User: What surface does this minibinder cover on its target, the antitoxin SocA-like Panacea domain-containing protein from Cyanophyceae?

Target: MSHQPNIKRISEVIALILRLMGGYIFAKTKLVKIVYLLDVIQARQGNKNFSTAIYKSYYYGPYSDDIDDAINLLTDFGYVEIGQESRFDGNTYYTFTLKDTPCFGELSQKEKNDISQDISQFRDIKLKQILEVVYSTKEYDNTQFGEEVKL

Starting binder: NDDDDDDAVDLANLRKSFEQIKGTPRSGIDLLIILIILRDNPNSPEAKELYAEAKADYEALKAAGLFDVEFKQ

Computed backbone of the complex, before any changes:
Amino acid sequence: MSHQPNIKRISEVIALILRLMGGYIFAKTKLVKIVYLLDVIQARQGNKNFSTAIYKSYYYGPYSDDIDDAINLLTDFGYVEIGQESRFDGNTYYTFTLKDTPCFGELSQKEKNDISQDISQFRDIKLKQILEVVYSTKEYDNTQFGEEVKL
Amino acid sequence: NDDDDDDAVDLANLRKSFEQIKGTPRSGIDLLIILIILRDNPNSPEAKELYAEAKADYEALKAAGLFDVEFKQ
């Protein structure tokens, strides 16, 4: 049975993650994988559809158009600033800076506390390490390319 | 390179995170994250001690059938 993504809720989740990460995240891939792993952690504890984002399997792991929509909402309203950084590998990466915290009322205090607990160990994880975590999850490993990741 | 790996690992934060989850039957992903960070940053006696504690917790949970993610050393 499908559900409808709640873009305001996803936006609050992203903004809180950014705050807990010190107000800054390098690389969109890292941001997306943190949200994905939060949803997996919560789903394994019985809290299905925690962010409400829908994920599909793709070349670099799970992705979500709903997270893209939430990022657009956050930037359009001035809560997040997107920058760019070029690296020695010749690639340009998006960067995300928290400018202000949205107050849409989509997250309870308990849910904010759950996110805080779930994210505390992510502060030192690197891009290649978070990808290792994602690829080790059975939820992703059991998903065919282009199909929805069932949480 | 394409990451931001020149920052030192905050061992006090990792210790706090581990103590909050230690011995609880949770998702296993939170413990896996701690293990991977410590595996890759074994630069102090404190990091090595925390890794040994986290690894022992992983082994106990896996033996009890409560841990369904795979950790590769």

Reply: It covers a mostly helical patch, where the target's Val40, Ile41, Phe122, Ile125 and Val133 lie among polar and charged residues. The binder's second helix rests there, flanked by its first helix and loops. All structures and binding effects here, however plausible, are computed rather than measured.

User: Each round starts from the template, the best design so far. Does V69D gain or lose predicted affinity?

Reply: Neither; predicted affinity is about unchanged. Binder loop residue Val69 only grazes the target's Arg44. Aspartate adds a salt bridge there and a hydrogen bond to the target's Lys138 backbone, but repulsion from nearby Glu139 may offset them.

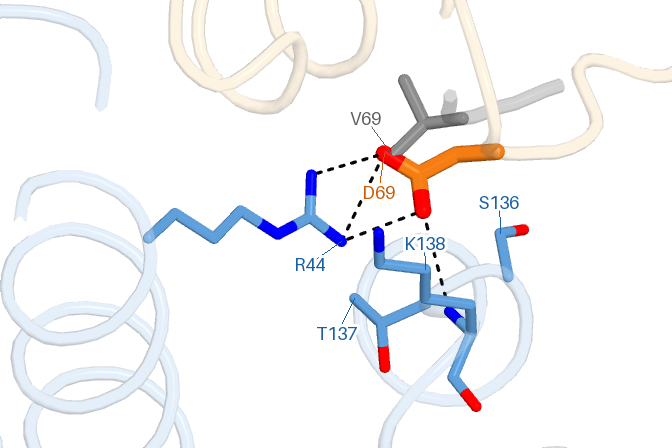
V69D near the target's Arg44 and Lys138, with the old side chain gray, the new orange and target residues blue. Each close-up shows one of several predicted models, with close polar atoms joined by dashes; only those that persist from model to model count as bonds in the text.

User: Do D5E, D10K and I37V together sacrifice predicted binding strength?

Reply: Yes, a great deal in the model. Binder position 5 leaves the target's Lys126, and position 10 loses its salt bridge to Arg123 and backbone hydrogen bond to Asp124. In the second helix, the shorter Val37 hardly reaches the target's Ile125, against which Ile37 rests. No single replacement can be blamed.

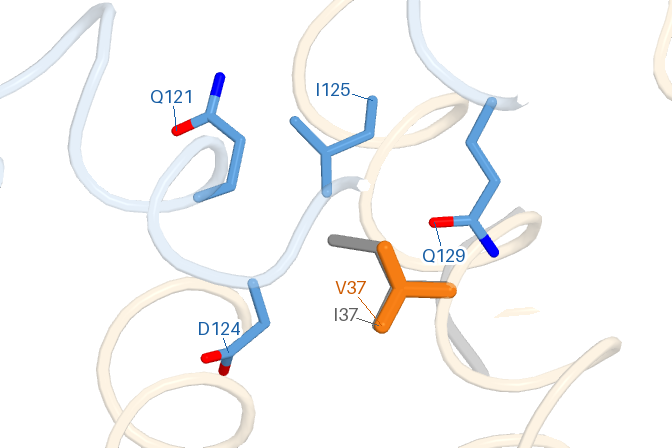
I37V beside the target's Asp124, Ile125 and Gln129.

User: If the binder carried D3A, would predicted binding get stronger?

Reply: No, it is expected to stay about the same. Asp3, in the binder's opening loop, skims the target. Alanine settles against the target's Phe26, Arg87 and Tyr93, with a backbone hydrogen bond to Arg87, but these contacts bring no evident benefit.

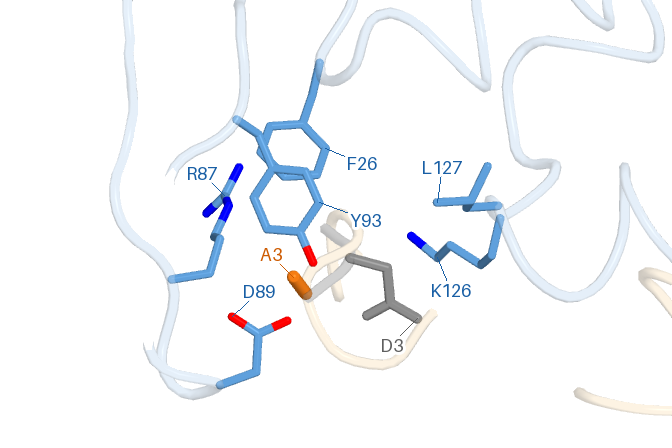
D3A among the target's Phe26, Arg87 and Tyr93.

User: Tell me whether D5F gains or loses predicted affinity.

Reply: Neither, by the prediction. The binder's Asp5 leans on the target's Lys126, while phenylalanine only brushes it, suggesting that neither charge nor bulk matters much here.

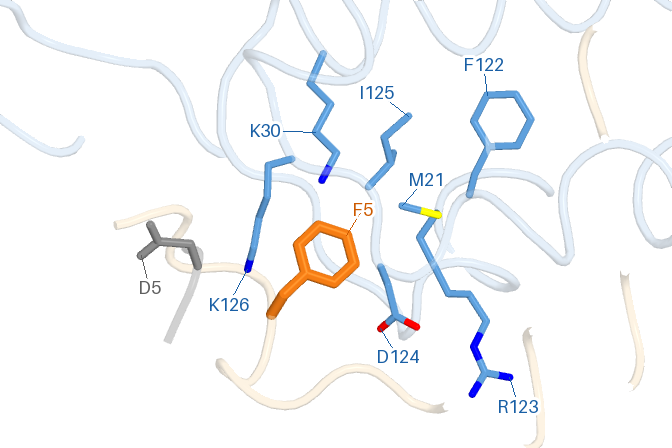
D5F near the target's Lys126, with the old binder overlaid on the new pose.

User: Is predicted strength sacrificed with V9I, D30K and I33F?

Reply: Yes, modelled strength drops sharply. The binder's Ile9 keeps valine's contact with the target's Asp124. In the second helix, Lys30 trades the target's Gln121 for Ile41 and a salt bridge to Asp118, while binder Arg26 loses its own bridge to Asp118. Phe33 keeps isoleucine's partners and also reaches the target's Leu37 and Ile130. Crowding or competition for Asp118 could be responsible, but neither is isolated.

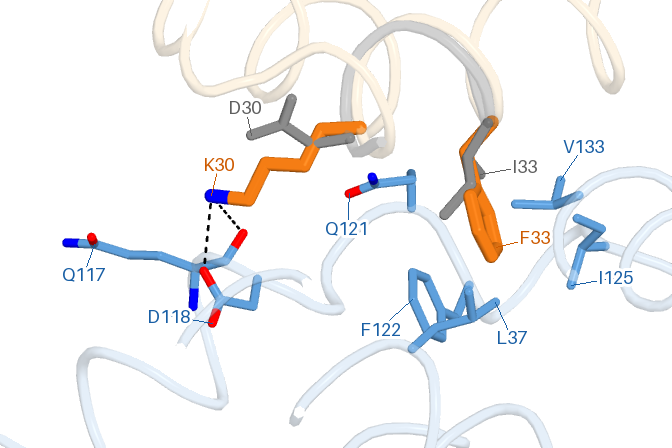
I33F and D30K near the target's Asp118, Gln121, Phe122 and Ile125.

User: Would R26A strengthen predicted binding?

Reply: No, it is predicted to weaken instead. Binder loop residue Arg26 pairs with the target's Asp118, whereas alanine simply rests against Gln45. Losing that charge pair probably costs this template, despite a new hydrogen bond from binder Asp30 to the target's Gln121.

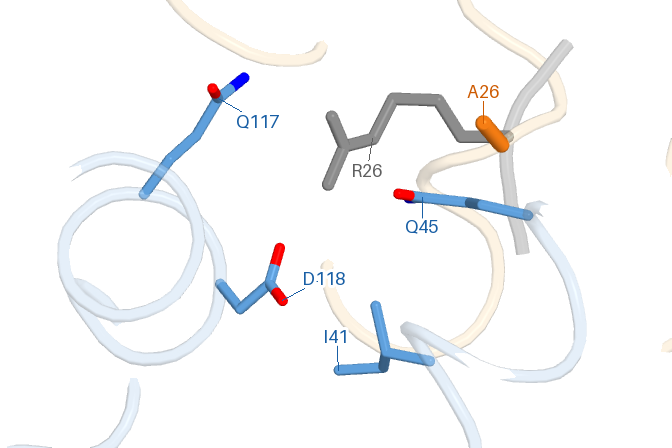
R26A near the target's Gln45 and Asp118.

User: Does I37W gain or lose predicted affinity?

Reply: It loses heavily in the prediction. The binder's Ile37 fits against the target's Asp124 and Ile125, but tryptophan yields no reliable bound structure, so its contacts are unknown. The large ring may simply not fit.

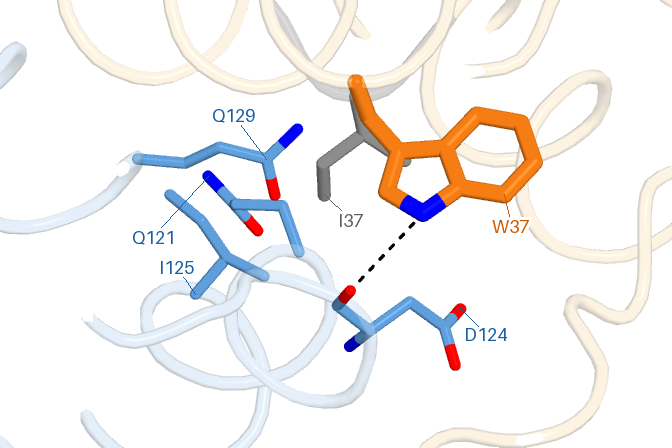
I37W with the target's Asp124, Ile125 and Gln129.

User: Does D5A sacrifice predicted strength?

Reply: No, computed strength is essentially preserved. Like phenylalanine, alanine keeps only a glancing contact with the target's Lys126, so the binder's Asp5 appears dispensable.

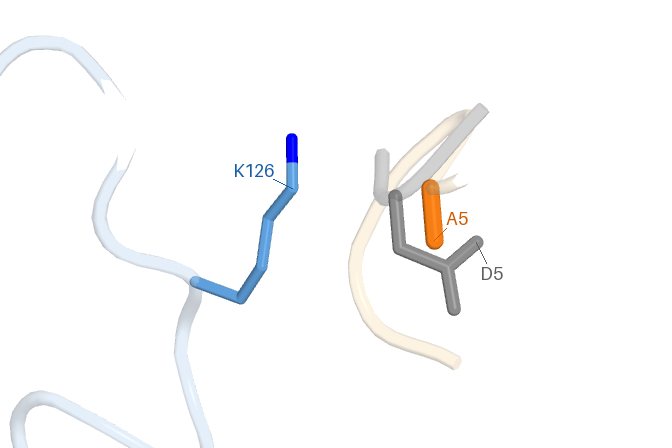
D5A beside the target's Lys126.

User: With V9I alone, would predicted binding get stronger?

Reply: No, it is expected to stay about level. Either side chain in this binder loop lies against the target's Asp124, though binder Ser17 slips off Gln121. That points to D30K, I33F or the combination as the source of the earlier decline.

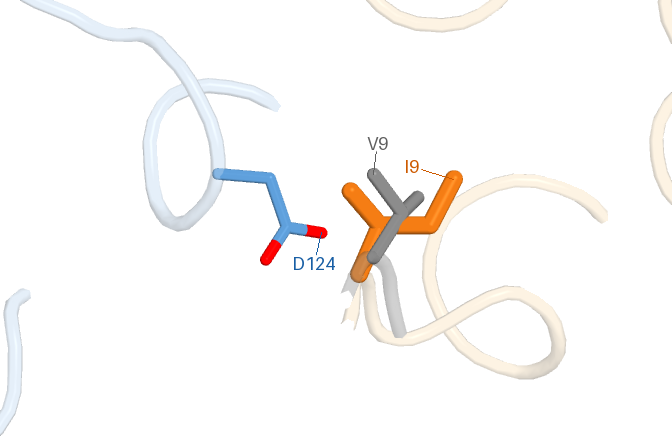
V9I against the target's Asp124.

User: Tell me whether V69L gains or loses predicted affinity.

Reply: It gains predicted affinity and becomes the template. Where the binder's valine grazes the target's Arg44, the longer leucine nestles against Thr137, which may explain the gain. Meanwhile binder Ser17 and Ile29 lose contacts with the target's Gln121 and Arg44, and binder Arg26 loses its salt bridge, so that pairing is not essential.

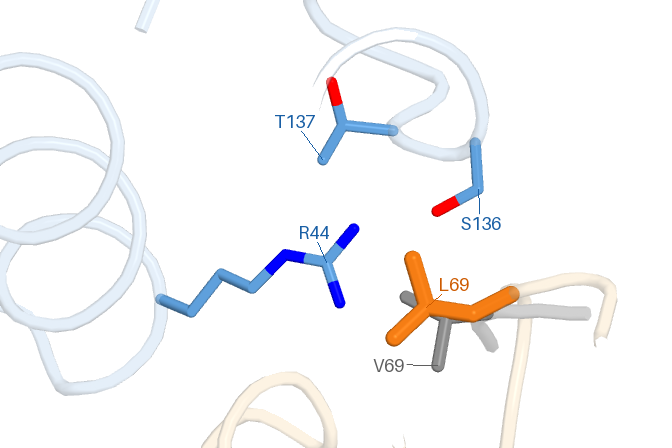
V69L near the target's Arg44, Ser136 and Thr137.

User: Do D5H, Q20R and D30Q sacrifice predicted strength?

Reply: No, modelled strength improves, and all three join Leu69 in the template. Binder position 5 still just skims the target's Lys126. In the first helix, Gln20 has no lasting partner, but arginine's long side chain hydrogen-bonds to the target's Ser120 and the backbone of Gln117. Binder Gln30 keeps aspartate's contact with the target's Gln121 and adds Ile41. Binder Leu14, Ser17 and Ile29 gain contacts, while Ser27 lets go. Arg20 and Gln30 are plausible contributors, but neither is tested alone.

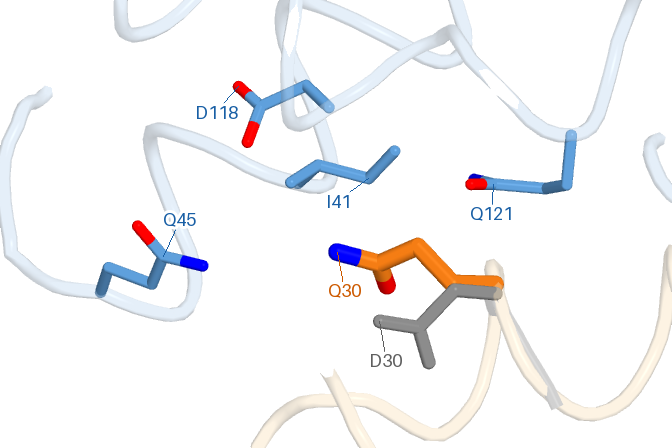
D30Q near the target's Ile41 and Gln121.

User: If the binder carried I36L, R39Y and D40S, would predicted binding get stronger?

Reply: No, it is expected to weaken. Along the binder's second helix, Leu36 still meets the target's Gln129 and Glu132, and Ser40 retains the hydrogen bond to Gln129. Tyr39, however, has no stable partner, whereas arginine forms a salt bridge with the target's Glu132. That loss is a likely cause, though the replacements come together.

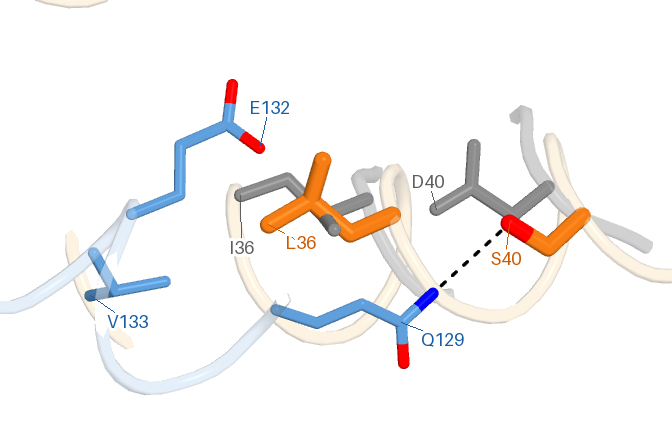
I36L and D40S near the target's Gln129 and Glu132.

User: Does D4F gain or lose predicted affinity?

Reply: Neither; computed affinity hardly moves. Binder Asp4 brushes the target's Phe26 and Arg87, while phenylalanine lies against both, plus Asp89 and Tyr93. The contacts don't explain why this aromatic pairing brings no gain.

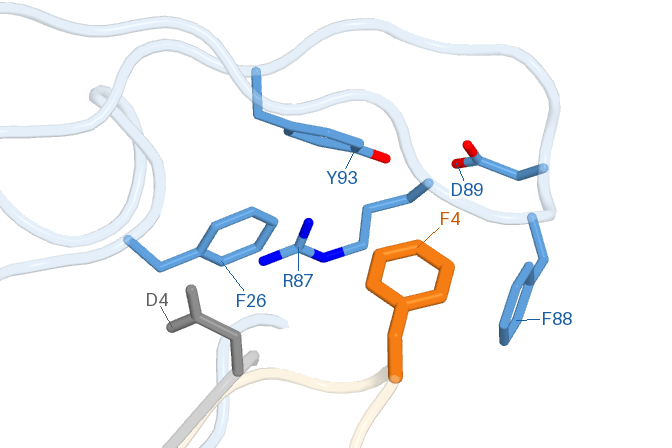
D4F among the target's Phe26, Arg87 and Tyr93, with the old binder overlaid on the new pose.

User: Is predicted strength sacrificed with D2L, I36A and D68T?

Reply: Yes, modelled strength falls. Binder position 2 moves from the target's Phe26 and Arg87 to Tyr24. The small Ala36 keeps the target's Gln129 but loses Glu132, and neutral Thr68 gives up aspartate's salt bridge to the target's Arg44. Any of these might contribute.

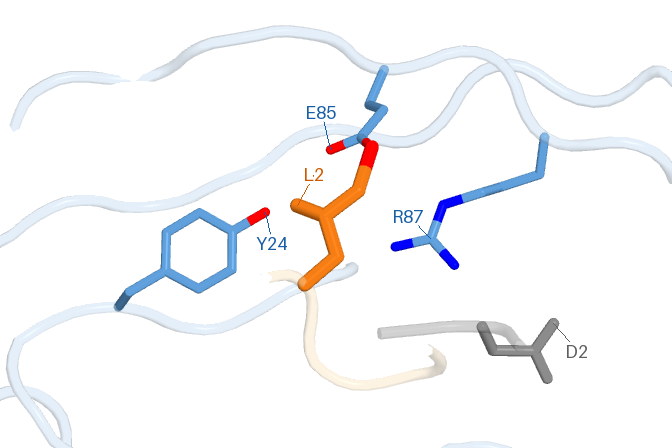
D2L near the target's Tyr24 and Arg87, with the old binder overlaid on the new pose.

User: Would D4F, R26K and L69G together strengthen predicted binding?

Reply: No, it is predicted to stay about the same. Binder Phe4 again meets the target's Phe26 and Tyr93, and Lys26 rests on Gln45, which arginine only grazes. Gly69 gives up the target's Thr137, and binder Asp68 loses its bridge to Arg44. Gains may balance losses, or those two contacts may be dispensable.

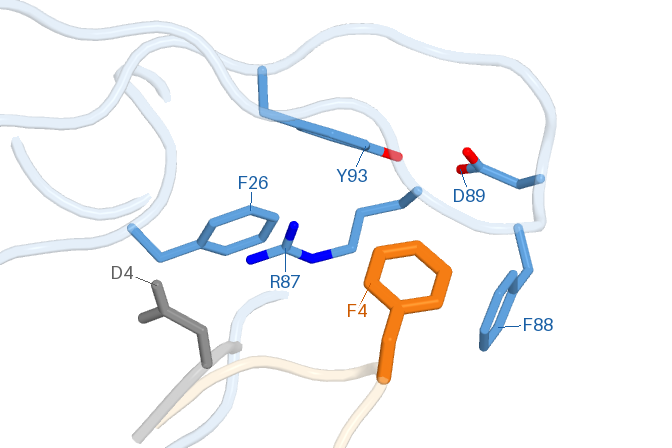
D4F beside the target's Phe26, Arg87 and Tyr93, with the old binder overlaid on the new pose.

User: Tell me whether R26L gains or loses predicted affinity.

Reply: Neither; predicted affinity holds roughly steady. Leucine sits against the target's Gln45. The binder's Arg26 has no salt bridge in this template, which may be why removing its charge now costs little.

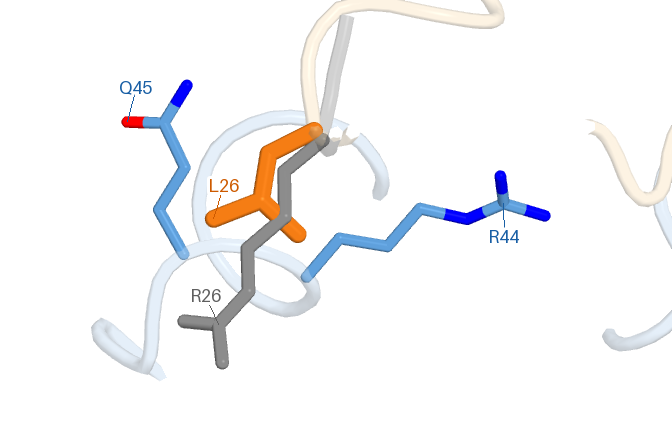
R26L near the target's Arg44 and Gln45.

User: Which design comes out best?

Reply: The template carrying D5H, Q20R, D30Q and V69L, predicted to bind far better than the start: NDDDHDDAVDLANLRKSFERIKGTPRSGIQLLIILIILRDNPNSPEAKELYAEAKADYEALKAAGLFDLEFKQ

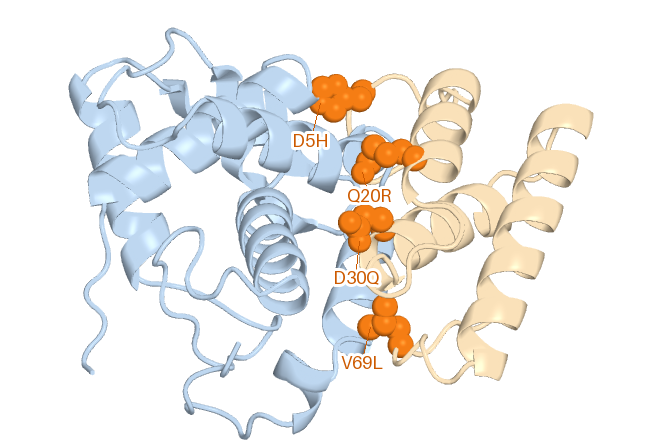
The final complex, with the target pale blue, the binder pale orange and side chains that differ from the start as orange spheres.

User: What does this target want from a binder?

Reply: The predictions favor a second helix with aliphatic side chains at binder positions 29, 32, 33, 36 and 37, covering the target's Val40, Ile41, Phe122, Ile125 and Val133. Around that core, they favor keeping binder Asp10 opposite the target's Arg123, Arg39 opposite Glu132, and a hydrogen-bonding residue at 40 for Gln129. Leucine at binder position 69 helps on its own, while Arg20 and Gln30 have support only within a group.

Binder positions 3, 4, 5 and 9 tolerate the single replacements tried, and 26 appears tolerant once its salt bridge is gone. The predictions argue against tryptophan at 37 and, less certainly because they come in combinations, against valine at 37, phenylalanine at 33, lysine at 10 or 30, shrinking Ile36 and removing the charge at 39.